The starting design was a nanobody directed at an R3H domain-containing protein from the unclassified Parcubacteria group. It sat against a largely helical face of the target, with CDR2 and part of the framework on one side and CDR3 reaching across to a neighbouring strand and loop. All structures and binding effects described here were computed, and experiments would be needed to confirm them.

Target sequence: MEIMGLKNYLEELLAKIGFQNFEIETQEIPTEKFVKFMIKTDSQDESSGLLIGKGGENLWAFETVLKTILQKMKNDSEWRVSLDVNNYRTIYEEKLREFARKAAYQVALTKKPMELPPMSPKDRRVIHLEISLRSDVMTESIGEGKERHIIIKPQEEE

Starting nanobody, numbered sequentially along the chain: QVQLVESGGGLVQPGGSLRLSCAASGFITRIALMGWYRQAPGKQRELVARFVDDGRITYADSVKGRFTISGDNAKNTVYLQMNSLKPEDTAVYYCNAMTLSSGGGDTPKNYWGQGTQVTVSS

This is the structural model for those sequences.
């Protein structure tokens, strides 16, 4: 019920922005308090570019609005929303995972720490989760604000 | 902060089954993943299976098709169903949880249980 209402809200929002030909796929995992919306359109560079914005800024803003609405509907601030358009976030995150795997391999091989470029909290989460699959390196976030980034280190023996 | 309690280990014949459970307690609202690792005598601790809070599941190649991880994040519990057990599965099995705070970009913290012995006897 509430997820259907949120989906309807998103459809109305897209229509008001001027989008007419789109489809929204929904994935809900209630035990994780998680819902994902995937917007599919016919044209990637014409309609999706406006939704995504420069560097994904618009997509993130829409996601934040949806999250706020859902958390109010559920009266529960633990609910999370993921919003994507034509797999833009999915493809971006997989490239980020590939980058993380290569960096972790180098640290494991050389036994020397590596500092990654500054990144958003969402990007750092993707990297932290990906590198957690292995036991030979560890990660931490260091720095503040726009300078905050990940350092990958060799895992110290017990 | 977070405490992990494993149960379900024991002695079993080859081909048998066991079900491990791990319950998390304490300040658990930030758990991003839970999983199982194992350590056989003289070997390094290795991943067995993990369950991420977005539904993704990863298995070690050596256990695919035989082991199944499932989770109930509402209860902060993860289970490992181990079927078709082999002597090579003999190890101490450790539950792991990893927390990520505020948007997921902060330094992860890892928590470990004390382990539960699984022995697949000769």
């Amino acid at each position: 019920m509430e997820i259907m209402g949120l989906k309807n809200y998103l459809e109305e929002l897209l229509a008001k922005i001027g989008f007419q030909n789109f489809e929204i796929e929904t994935q809900e995992i209630p035990t994780e308090k998680f819902v994902k919306f995937m917007i599919k359109t016919d044209s990637q560079d014409e309609s999706s570019g406006l939704l995504i914005g420069k560097g994904g800024e618009n997509l993130w803003a829409f996601e934040t609005v949806l999250k706020t609405i859902l958390q109010k509907m559920k009266n529960d601030s633990e609910w999370r929303v993921s919003l994507d358009v034509n797999n833009y976030r999915t493809i971006y995150e997989e490239k980020l995972r590939e980058f993380a795997r290569k960096a972790a391999y180098q640290v494991a091989l050389t036994k020397k720490p590596m500092e990654l470029p500054p990144m958003s909290p969402k990007d750092r989460r993707v990297i932290h989760l990906e590198i957690s699959l292995r036991s030979d390196v560890m990660t931490e976030s260091i720095g503040e604000g726009k300078e905050r980034h990940i350092i990958i280190k060799p895992q110290e023996e017990e | 902060q977070v405490q992990l309690v494993e149960s379900g280990g024991g002695l079993v014949q080859p081909g048998g089954s066991l079900r491990l459970s791990c319950a998390a307690s304490g300040f658990i609202t930030r758990i991003a993943l839970m999983g199982w690792y194992r350590q056989a005598p003289g070997k390094q601790r290795e991943l067995v299976a993990r369950f991420v809070d977005d539904g993704r599941i990863t298995y070690a190649d050596s256990v695919k098709g035989r082991f199944t991880i499932s989770g109930d994040n509402a209860k902060n519990t993860v289970y490992l169903q181990m079927n078709s057990l082999k002597p090579e599965d003999t190890a101490v099995y450790y539950c792991n949880a990893m927390t990520l705070s505020s948007g997921g970009g902060d330094t992860p913290k890892n928590y470990w249980g004390q382990g539960t012995q699984v022995t697949v006897s000769s």

At the centre, the binder's M98 and L100 covered the target's L129, while its Y37 and R50 hydrogen-bonded to the target's S132. Charged pairs flanked this patch: binder D53 with target R80 and R125, and binder D106 with target R148. Each mutant was built on the running best, initially this design, and compared with it.

The binder bearing D106L, in CDR3, was predicted to stick to the target far worse than the running best. The aspartate had formed a salt bridge with the target's R148, and its backbone had hydrogen-bonded to the target's H128. Leucine is similar in size but cannot pair with arginine, so the lost charge was the likely problem. The mutant could not be placed reliably on the target and was dropped.

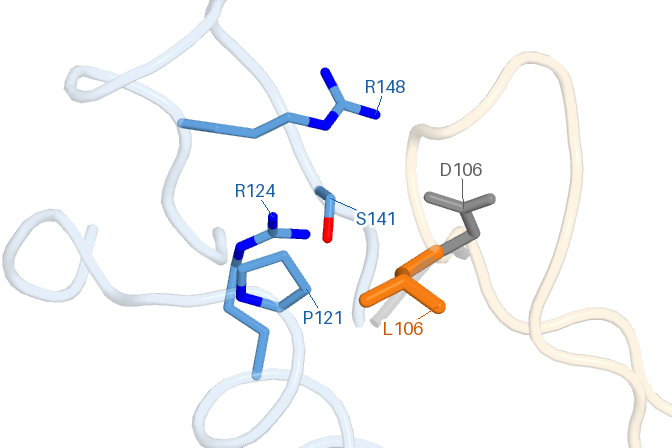
D106L beside target P121, R124, S141 and R148, with the old side chain in gray, the new one in orange and target residues in blue. Throughout, dashed lines are the polar contacts of just the one model drawn; the discussion ignores those that don't recur across predictions.

Per the model, R56E together with P108M probably impaired recognition of the target severely. R56, in CDR2, had lain near the like-charged target R97, so a glutamate there looked reasonable on paper. P108, in CDR3, had rested against the target's H128, and methionine would have removed its rigid ring. No dependable complex emerged, and neither substitution could be blamed individually.

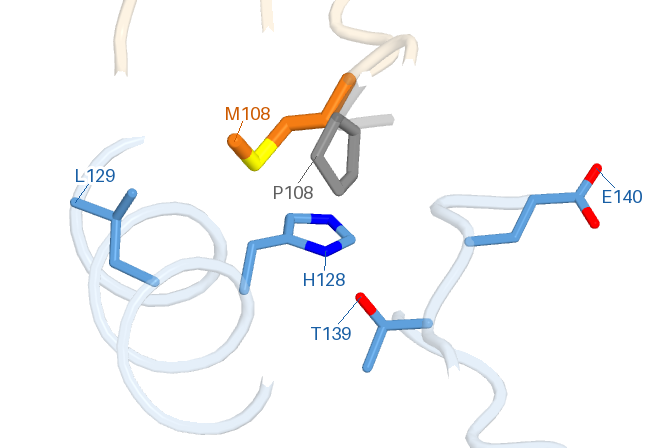
P108M with target H128, L129, T139 and E140.

When it came to G105T, in CDR3, predicted binding stayed about where it was. The glycine backbone had hydrogen-bonded to the target's R124 and S141, whereas threonine only grazed target R148. However, the binder's D106 picked up bonds to R124 and S141, and its G104 gained a backbone hydrogen bond to R148. The loop apparently traded one set of contacts for another, and the substitution was not kept.

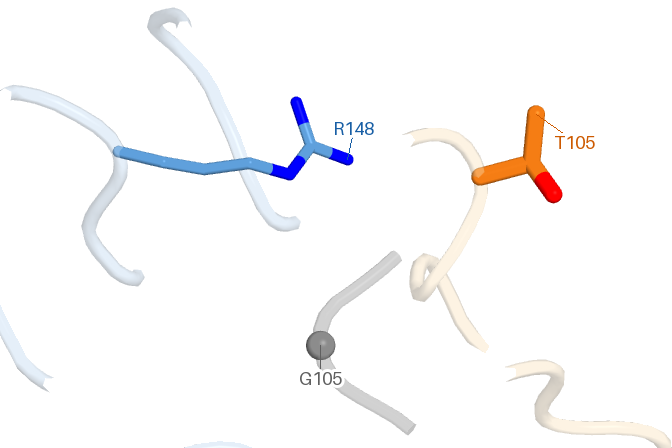
G105T near target R148, with the old binder superimposed on the new pose.

Benchmarked against the running best, the R50E variant ranked far lower for predicted binding. This CDR2 arginine had hydrogen-bonded to the target's S132 and lain along its L133. Glutamate is shorter and oppositely charged, so it probably could neither make the same bond nor cover the leucine. The model found no convincing placement, and R50 stayed.

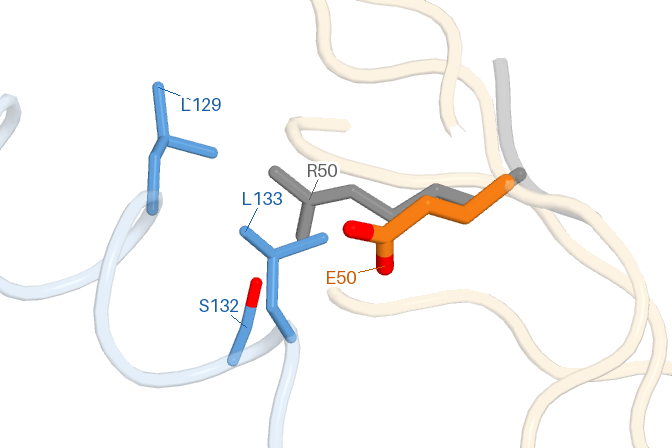
R50E with target L129, S132 and L133, the variant superimposed on the earlier design's pose.

The binder bearing L33E, in CDR1, was expected to hold the target much more weakly than the running best. The leucine had made only light contact with the target's L129 and S132, yet its replacement left the binding mode uncertain. A carboxylate is costly to shield from water, and placing one beside the target's leucine may have incurred that cost. It was discarded.

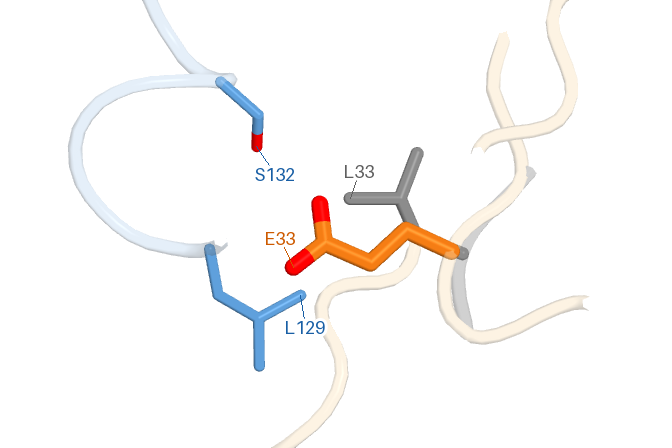
L33E with target L129 and S132, the variant overlaid on the earlier design's pose.

According to the model, M98W, in CDR3, probably did heavy damage to recognition. The flexible methionine had fitted against the target's L129 and S132. Tryptophan is also hydrophobic, but its broad, rigid ring may have been too large for that space. No reliable pose was obtained, and methionine was retained.

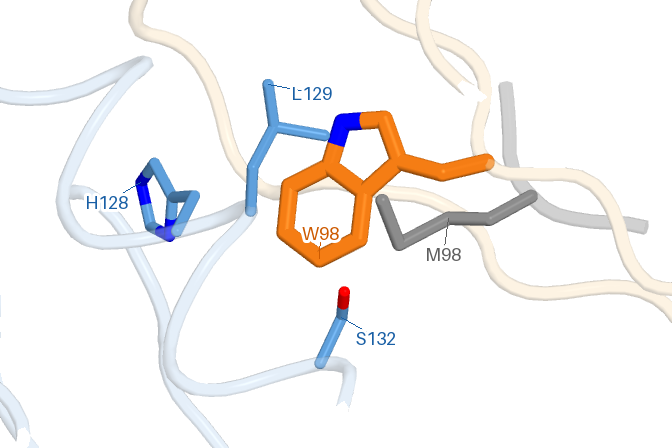
M98W facing target H128, L129 and S132.

With T29I and P108A together, computed binding became far worse. T29, in CDR1, had only brushed the target's E78, while P108 had leaned on its H128. As with the earlier mutant that replaced this proline, the complex could not be modelled with confidence. That suggested the ring mattered for contact or loop shape, although each mutant also carried another substitution. Neither change was kept.

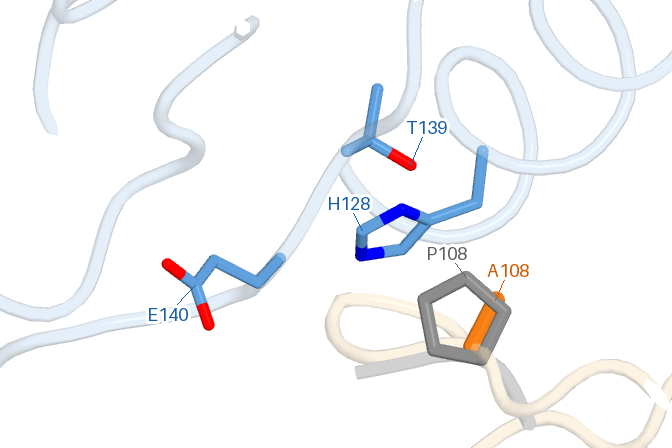
P108A with target H128, T139 and E140, the variant overlaid on the earlier design's pose.

Compared with the running best, the G104D variant, altered in CDR3, ranked higher for predicted binding. The glycine had skimmed the target's P121, R124, R125 and H128. The aspartate instead settled against target R148 and hydrogen-bonded to it through the backbone. The binder's G105 lost its bonds to target R124 and S141, and D106 took over both partners.

A similar rearrangement had brought no benefit with G105T, so the gain may have come from the added contact and negative charge near R148, although no salt bridge appeared at D104. G104D was carried forward.

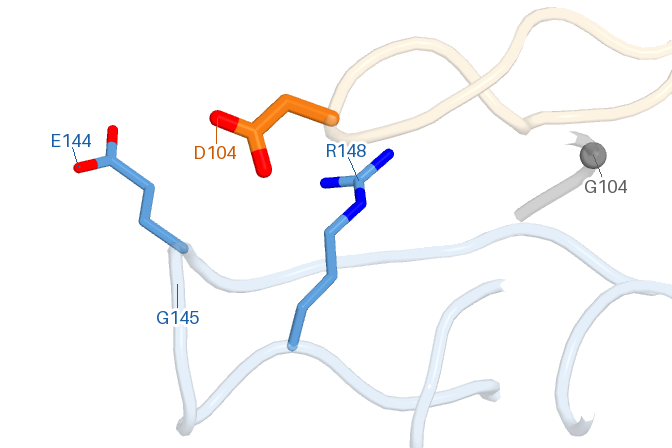
G104D near target E144, G145 and R148, with the old binder superimposed on the new pose.

The binder bearing D106V was predicted to attach far less well than the new running best. By now the aspartate formed salt bridges with the target's R124 and R148 and a hydrogen bond to its S141. Valine's side chain could supply none of these, and no trustworthy pose resulted. Together with D106L, this pointed to a need for negative charge here, and D106 remained.

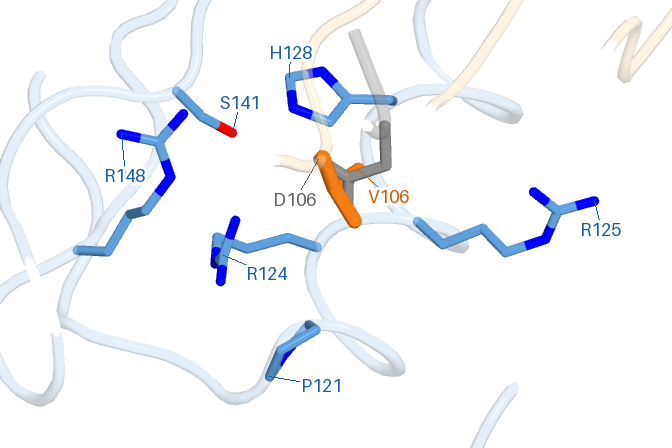
D106V among target P121, R124, R125, H128, S141 and R148.

Per the model, D53Q, in CDR2, probably impaired recognition. The aspartate had paired with the target's R80 and R125, despite lying near the like-charged target E32. Neutral glutamine made only glancing contact with these residues, and the binder's R50 also lost its hydrogen bonds to target L129 and S132. The effect thus seemed to spread beyond the substituted site, and the mutant was set aside.

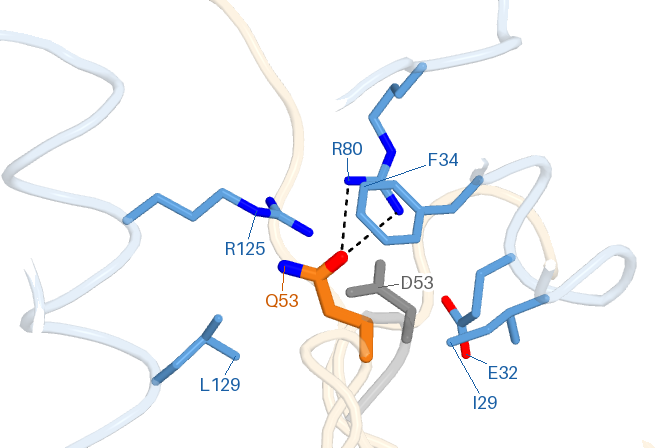
D53Q with target I29, E32, F34, R80, R125 and L129.

As for N110S, in CDR3, expected binding was essentially unchanged. Neither asparagine nor serine touched the target consistently. Elsewhere, the binder's D53 moved against target R80, while the binder's R30 approached that same positive charge. These shifts brought no net benefit, and N110 stayed.

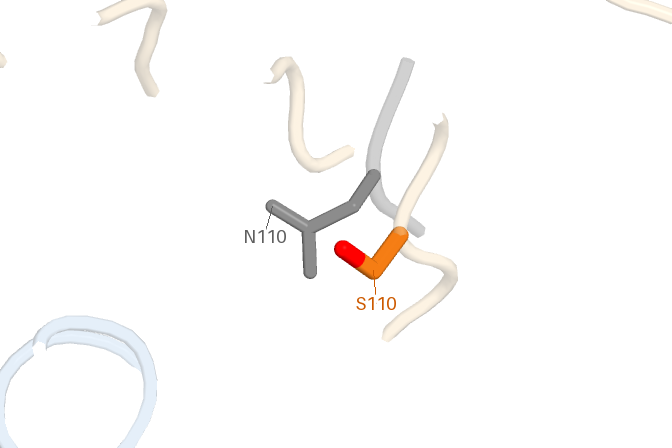
N110S, with no target residue close enough to be drawn.

Set against the running best, the D53Y variant ranked much lower for predicted binding. Tyrosine gave up the salt bridges to the target's R80 and R125, as glutamine had, and also introduced a bulky ring. That extra bulk may explain why this mutant could not be placed with any certainty. It was dropped.

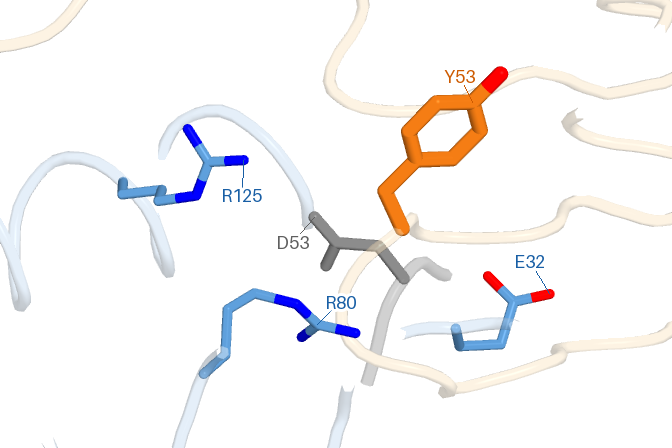
D53Y with target E32, R80 and R125.

The binder bearing L33A was modelled as sticking to the target better than the running best. The CDR1 leucine had by then come to press against the target's L129, which alanine hardly reached. The binder's M98 and L100 also lost contact with target S132 and L129, respectively, so the contacts did not explain the gain. Taken with L33E, the result suggested that a small, uncharged side chain suited this spot. L33A joined G104D in the running best.

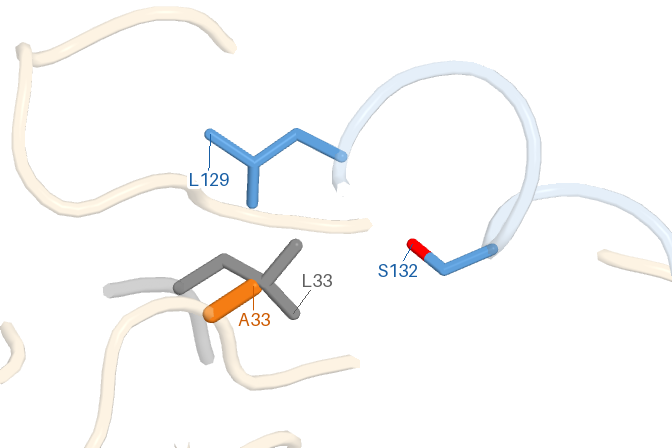
L33A beside target L129 and S132.

In the model, D53K probably left recognition intact. In the current running best, the aspartate's salt bridge was to the target's R125 alone. Lysine gave that up but lay against the acidic target E32, as did the binder's framework residue N73. With both charges nearby, this position may have accepted either sign more readily than neutral glutamine or tyrosine, though those had been tested before L33A. D53 was retained.

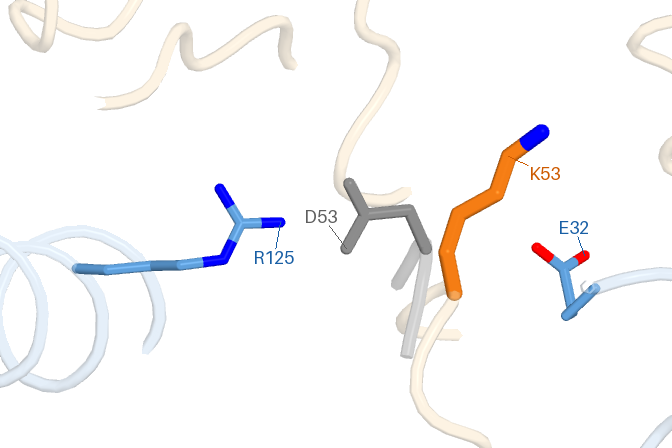
D53K with target E32 and R125.

When A32N and T107N were introduced together, predicted binding got better. In CDR1, the alanine had lightly touched the target's R125 and L129, and asparagine brushed only R125. In CDR3, N107 preserved the threonine's contact with target E140 and its hydrogen bond to the backbone of target S141, while fitting more closely against that serine. The binder's M98 gained contact with target H128 and regained S132, and its L100 returned to target L129. A snugger centre may have helped, but neither substitution was tested alone. Both were carried forward.

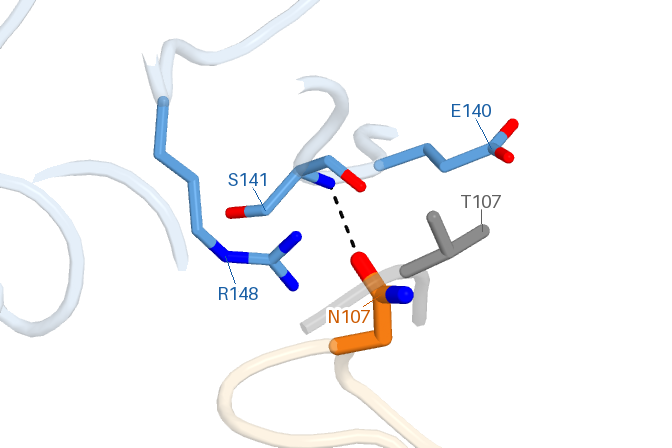
T107N with target E140, S141 and R148.

This mutant, combining A32N, L33A, G104D and T107N, was the best overall. It was predicted to bind far better than the starting design, with moderate confidence in the modelled interface.

Final nanobody: QVQLVESGGGLVQPGGSLRLSCAASGFITRINAMGWYRQAPGKQRELVARFVDDGRITYADSVKGRFTISGDNAKNTVYLQMNSLKPEDTAVYYCNAMTLSSGDGDNPKNYWGQGTQVTVSS

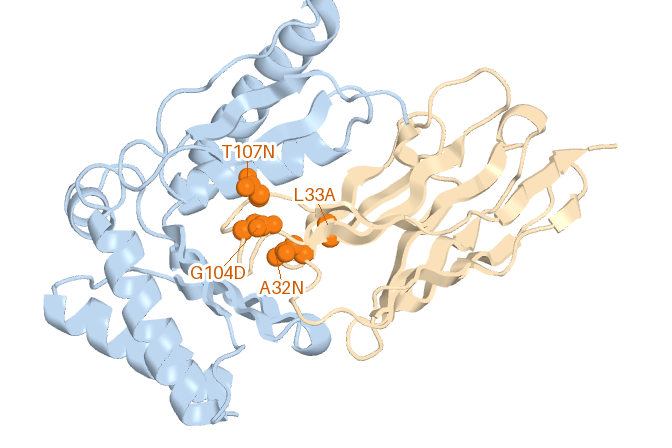
The final complex, with the target in pale blue, the binder in pale orange and side chains that differ from the start as orange spheres.

Overall, the predictions favored a binder that covered the target's H128, L129, S132 and L133 with nonpolar surface from M98, L100 and P108, supported by hydrogen bonds from Y37 and R50. They favored aspartate at binder position 106, paired with target R124 and R148, and another at 104, although the latter's contact with R148 was not evident in the final model. Binder position 33 did best with alanine, position 53 with a charged side chain, and positions 32 and 107 with asparagines, judged only as a pair.

The changes to avoid, by these predictions, were hydrophobic replacements at binder position 106, glutamate at 33 or 50, tryptophan at 98, glutamine or tyrosine at 53 and, less certainly, loss of the proline at 108.